The target was DNA-directed RNA polymerase subunit Rpo11 from Thermoplasmata.

Target sequence: MELEVIESTKRQIKIKVKGENETLLNPLVQELLRIKDVEYATIETDHPNDTYRRLFVRLIKGSKKDPVKVIKESLKQVKKVTGDFKKELNKAIPSK

Starting binder sequence: SFAENFLKIESLLEDEKELEKLKNSEEIDKFITETVGDVSDEEFKIFKRMAYIWVISFKFDKQ

This is the structural model for those sequences.
């Protein structure tokens, strides 16, 4: 899986994510949209059958945050939700 | 079971040495099959999504 930064400014970033032709990144976009400073976040593609997707994130005007850091924080949150599910599985495993 | 497979996959994804091996979609597919064997298409997609998120997170942490 290859990541290529297509555009990076103070306010926005576009990242090409290769090796994916489905919306496996939707959980990340959902977490990004929960952040107050995120004006817009989406997954883009030119054609549905392309083997890549572009992640686009734009921050509100005047934000002091960094788009890359905001993505890192959102990824951490997605992983945290997975960890909470892991804890529930550990409690519920019927091997007792 | 799905629960056992989930825990196996998640545990290995926490290991940076394992994440470095996952360079593309084909390597991720192999990783899943080698770790949990043949699973339903629905389970496979769940594990592939997990691996995708962990690999991307790892690459961003290297920035």
């Amino acid at each position: 899986m290859e990541l290529e930064v297509i555009e990076s400014t103070k306010r926005q970033i576009k990242i090409k994510v290769k090796g994916e032709n489905e919306t496996l990144l939707n959980p990340l976009v959902q977490e990004l949209l929960r952040i107050k400073d995120v004006e817009y976040a989406t997954i883009e593609t030119d054609h549905p059958n392309d083997t890549y997707r572009r992640l686009f994130v734009r921050l509100i005007k005047g934000s002091k945050k960094d788009p890359v850091k905001v993505i890192k924080e959102s990824l951490k949150q997605v992983k945290k939700v997975t960890g909470d599910f892991k804890k529930e599985l550990n409690k519920a495993i019927p091997s007792k | 079971s799905f629960a056992e497979n989930f825990l196996k996959i998640e545990s290995l994804l926490e290991d940076e040495k394992e994440l470095e091996k996952l360079k593309n979609s084909e390597e991720i597919d192999k990783f899943i099959t080698e770790t949990v064997g043949d699973v339903s298409d629905e389970e496979f997609k769940i594990f592939k999504r997990m691996a995708y998120i962990w690999v991307i997170s790892f690459k961003f942490d290297k920035q």

All structures and binding effects described here were predicted by computation, and none was measured.

The first step made the binder replacements Glu10Asp, Lys45Arg, Tyr52Asp and Val55Ala, and predicted binding was weaker. In the starting design, Glu10 formed a salt bridge with the target's Lys86, Tyr52 lay against its Met1, Glu20 and Leu24, and Val55 also met Met1. The variant could not be placed reliably. Smaller side chains may have left the target's nonpolar surface uncovered, but no single replacement could be blamed. The starting design remained the template, the best design so far and the basis for the next step.

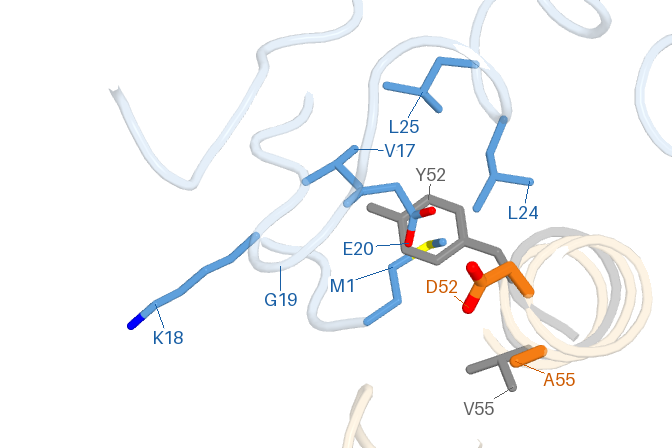
Tyr52Asp and Val55Ala near the target's Met1, Glu20 and Leu24, with old side chains gray, new ones orange and target residues blue. Each close-up shows one of several predicted models, with close polar atoms joined by dashes; some don't hold up in repeat predictions, and the text doesn't count them.

With Leu7Ile, in the binder's first helix, the design was far more likely to bind, by the model. Leucine had rested against the target's Lys86 and Asn90; isoleucine kept both and added Leu89. Elsewhere, the binder's Ser57 gained packing and a hydrogen bond with the target's Lys79, while its Phe2 left the target's Phe85. Isoleucine branches closer to the backbone, which may have seated the helix better. This variant became the template.

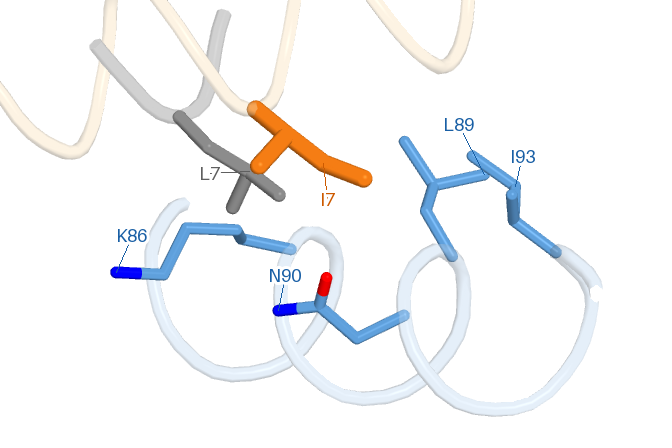
Leu7Ile beside the target's Lys86, Leu89 and Asn90.

Next came Phe6His, which the calculation strongly disfavored. The binder's Phe6 had nestled among Thr82, Phe85, Lys86 and Leu89 on a target helix, and with histidine no dependable pose emerged. A smaller, more polar ring probably made a poor partner for this largely nonpolar patch.

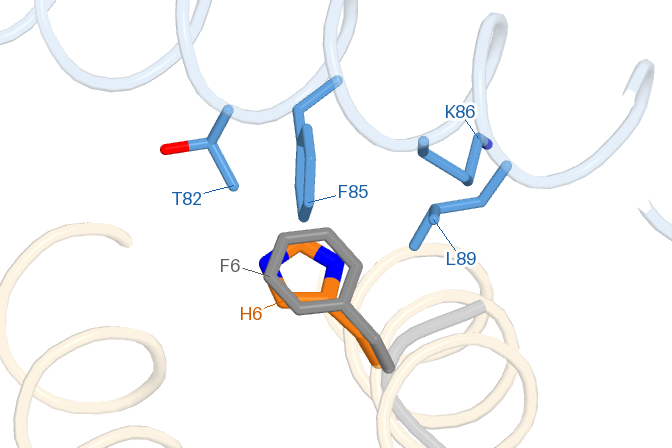
Phe6His, laid onto the earlier design's pose, with the target's Thr82, Phe85, Lys86 and Leu89.

Phe6Ile, Glu10Trp, Arg49Tyr and Ile53Val together made predicted binding much weaker. They removed the binder's ring at position 6 and the charge that paired with the target's Lys86. They also altered Arg49, which lay on the target's Leu24 and Pro27, and shortened Ile53, which met its Leu75 and Val78. The complex was too uncertain to show which loss mattered most.

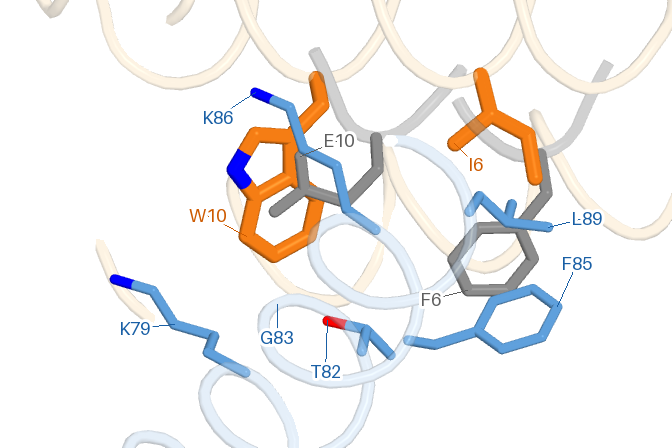
Phe6Ile and Glu10Trp near the target's Thr82, Phe85, Lys86 and Leu89.

Ile53Val was then tried alone, and the model rated it far less likely to bind. Valine, one carbon smaller, still touched the target's Val78 but no longer reached Leu75. Along the binder's fourth helix, Ile56 also lost the target's Leu25, and Ser57 lost its hold on Lys79. A small gap among nonpolar side chains seemed to loosen the neighboring contacts too.

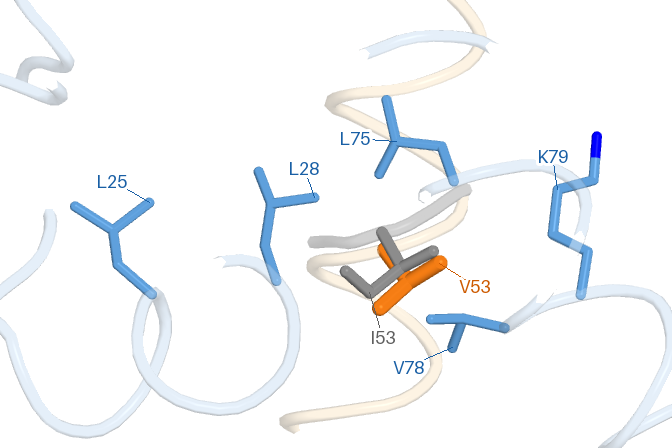
Ile53Val with the target's Leu75, Val78 and Lys79.

Phe60Leu left predicted binding about the same, and the template was kept. The binder's phenylalanine had spread across the target's Leu3, Ile15, Val68, Ile71, Lys72 and Leu75. Leucine retained only Leu3 and Lys72, adding a backbone hydrogen bond to the latter. That bond may have offset the lost packing, or the ring may have contributed less than its many neighbors suggested.

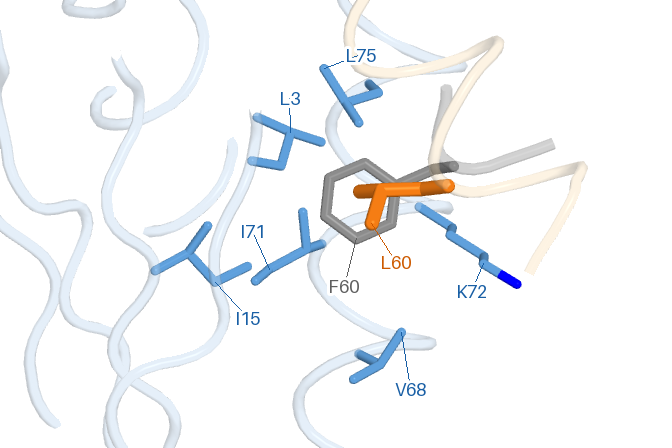
Phe60Leu among the target's Leu3, Ile15, Val68, Ile71, Lys72 and Leu75.

After Phe6Tyr, predicted binding was much weaker. Tyrosine added only a hydroxyl to the binder's ring, yet the model could no longer settle on a pose. The patch around the target's Phe85 and Leu89 perhaps offered that group neither room nor a hydrogen-bond partner. As with histidine, being aromatic was not enough.

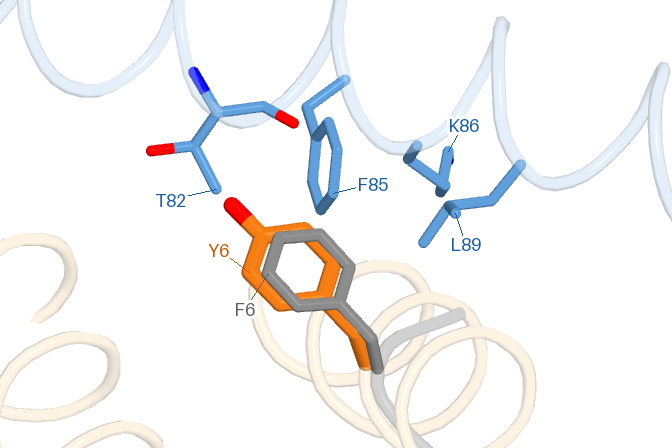
Phe6Tyr, laid onto the earlier design's pose, against the target's Thr82, Phe85, Lys86 and Leu89.

The combination of Glu14Asp, Asn24Asp, Arg49His and Phe60Asn was heavily disfavored by the calculation. The binder's Glu14 and Asn24 had only grazed the target, whereas Arg49 and Phe60 had packed against it. Polar asparagine was plausibly a poor match for the target's Ile15, Val68 and Ile71, though with several replacements and no trustworthy pose this remained a guess.

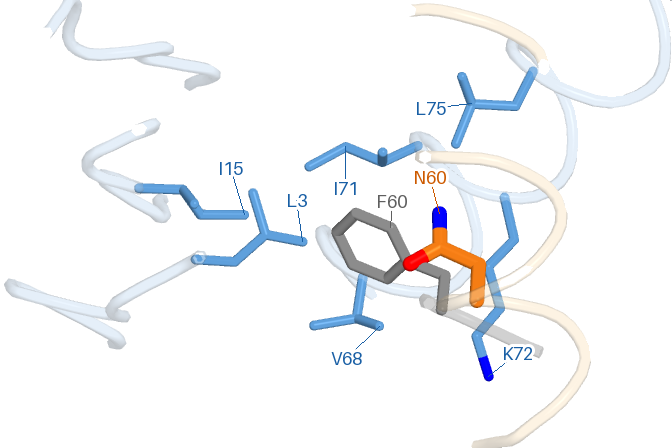
Phe60Asn, laid onto the earlier design's pose, near the target's Ile15, Val68, Ile71 and Lys72.

A step joining Phe6Gln, Glu10Gln, Ile53Val and Phe60Leu gave a design far less likely to bind, by the model. Its placement was again uncertain. Ile53Val had already been costly alone, while Phe60Leu had been neutral. The glutamines may have added to the cost by replacing the binder's nonpolar ring and removing its charge opposite the target's Lys86.

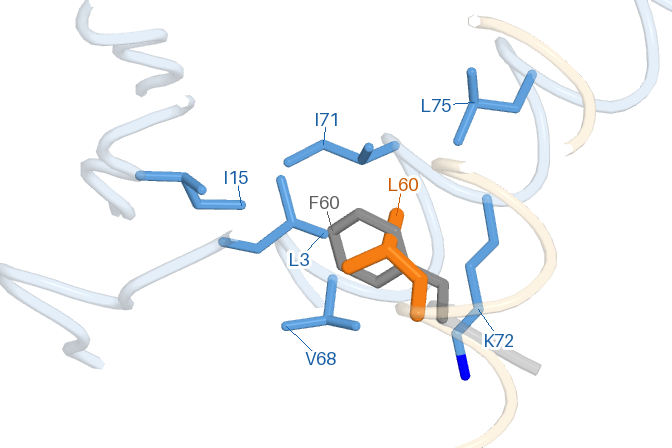
Phe60Leu with the target's Leu3, Ile15, Lys72 and Leu75.

Ser11Asn, Asn24Pro, Tyr52Trp and Val55Ile followed, and predicted binding fell sharply. The binder's Asn11 made a hydrogen bond to the target's Lys86, and Ile55 stayed on its Met1. Trp52 reached the target's Val17 and Leu25, but gave up Met1 and tyrosine's hydrogen bond to the Gly19 backbone. The binder's Lys59 also lost its bond to the target's Met1 backbone. The bulkier ring or the proline in the second helix may have disturbed the fit, but neither was tested alone.

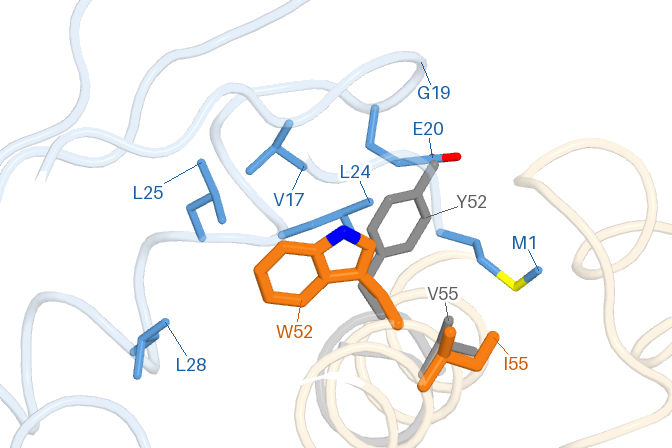
Tyr52Trp and Val55Ile near the target's Met1, Val17, Gly19, Leu24 and Leu25.

The set Lys23Leu, Arg49Gln, Met50Ile and Lys59Tyr was favored by the calculation. The binder's Gln49 stayed on the target's Leu24 but left Pro27, Ile50 kept methionine's contact with Thr82, and Tyr59 lay on Leu3. Positions 23 and 59 lost their hydrogen bonds to the backbone of the target's Met1, but the binder's Leu22 formed one and its Ile28 packed against that residue. Trading charged side chains for uncharged ones may have suited these nonpolar surfaces, although the credit could not be divided. All four replacements entered the template.

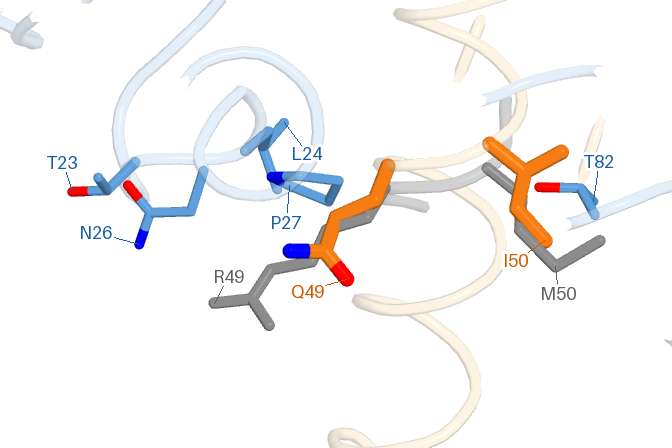
Arg49Gln and Met50Ile with the target's Leu24, Pro27 and Thr82.

With Phe6Arg, Ile7Val, Glu14Leu and Asp61Ser, the design became much less likely to bind, by the model. The binder's Arg6 touched the target's Thr82 and hydrogen-bonded to its backbone, but abandoned Phe85, Lys86 and Leu89. Val7 merely brushed Leu89, and the binder's Glu10 and Ser11 lost their polar links to the target's Lys86. Positions 14 and 61 had made little contact, so the loosened first helix was the likelier cause.

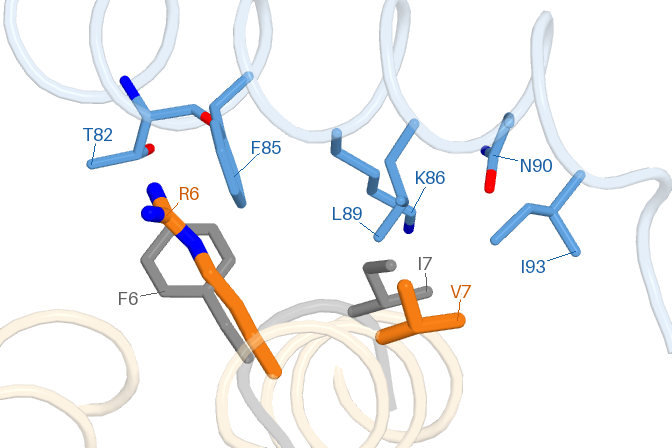
Phe6Arg and Ile7Val beside the target's Thr82, Phe85, Lys86, Leu89 and Asn90.

Ile53Trp weakened predicted binding greatly. Tryptophan kept the target's Val78 and reached Pro27 and Thr82, but lost Leu75. The binder's adjacent Tyr52 and Trp54 came away from the target's Val17 and Thr82, respectively. Both a smaller and a larger side chain had now lost Leu75, suggesting that this site required a close match in shape.

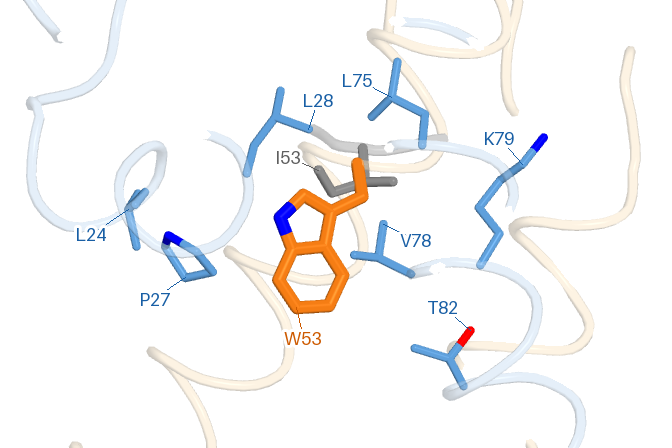
Ile53Trp among the target's Pro27, Leu75, Val78 and Thr82.

The calculation was essentially indifferent to Glu4Leu, so the template stood. Leucine packed on the target's Ile93, which glutamate had hardly touched, but the binder's Ala3 lost its own contact there. One peripheral contact had apparently been exchanged for another.

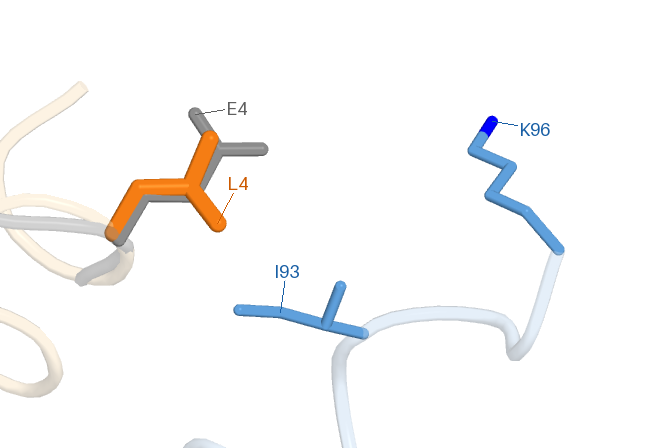
Glu4Leu near the target's Ile93 and Lys96.

Ser57Gly made no appreciable difference to predicted binding and was not carried forward. Glycine lost serine's packing and hydrogen bond with the target's Lys79 and only skimmed Leu75. Meanwhile the binder's Asp61 formed a salt bridge with Lys79, and its Trp54 switched from packing on the target's Thr82 to hydrogen bonding with it. These new interactions may have compensated.

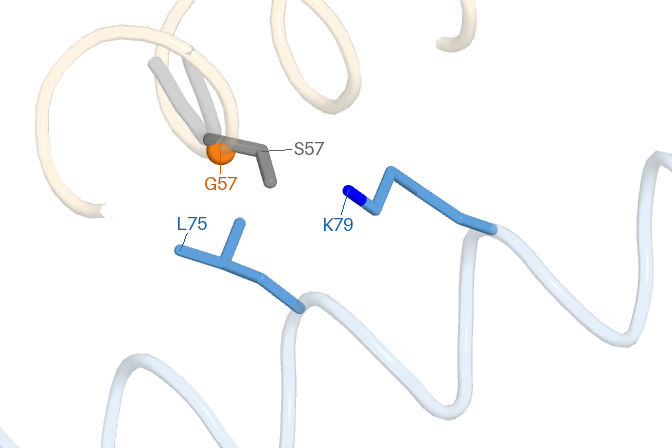
Ser57Gly opposite the target's Leu75 and Lys79.

Trp54Phe gave stronger predicted binding and was taken into the template. The binder's phenylalanine packed against the target's Lys79 and Thr82, just as tryptophan had, so the contacts did not explain the gain. The smaller ring may simply have fitted more comfortably.

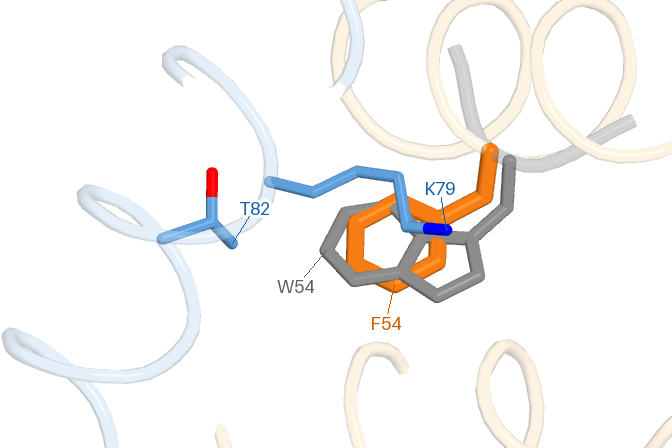
Trp54Phe against the target's Lys79 and Thr82.

That variant was the best overall, carrying Leu7Ile, Lys23Leu, Arg49Gln, Met50Ile, Trp54Phe and Lys59Tyr. Its interface was modelled with confidence, and its predicted binding was far stronger than that of the starting design.

Final binder sequence: SFAENFIKIESLLEDEKELEKLLNSEEIDKFITETVGDVSDEEFKIFKQIAYIFVISFYFDKQ

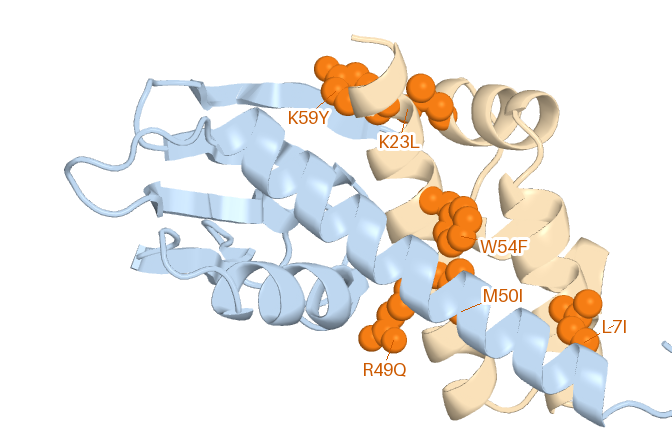
The whole final complex, with the target pale blue, the binder pale orange and side chains that differ from the start shown as orange spheres.

For this target, the predictions favored closely fitted nonpolar side chains on the binder's first and fourth helices. On the first, they favored Phe6 and Ile7 against the target's stretch from Thr82 to Asn90. The binder's Glu10 paired with the target's Lys86 beside them, though it was never changed alone. On the fourth, they favored Ile53 against the target's Leu75 and Val78, and Phe54 over tryptophan against Lys79 and Thr82. The binder's Tyr52 covered the target's Met1 and Leu24 region and was replaced only in disfavored combinations, while Leu23, Gln49, Ile50 and Tyr59 were favored as a group.

There was more latitude at binder positions 4, 57 and 60, which tolerated leucine, glycine and leucine, respectively. The predictions argued most clearly against polar groups at position 6 and against shrinking or enlarging Ile53.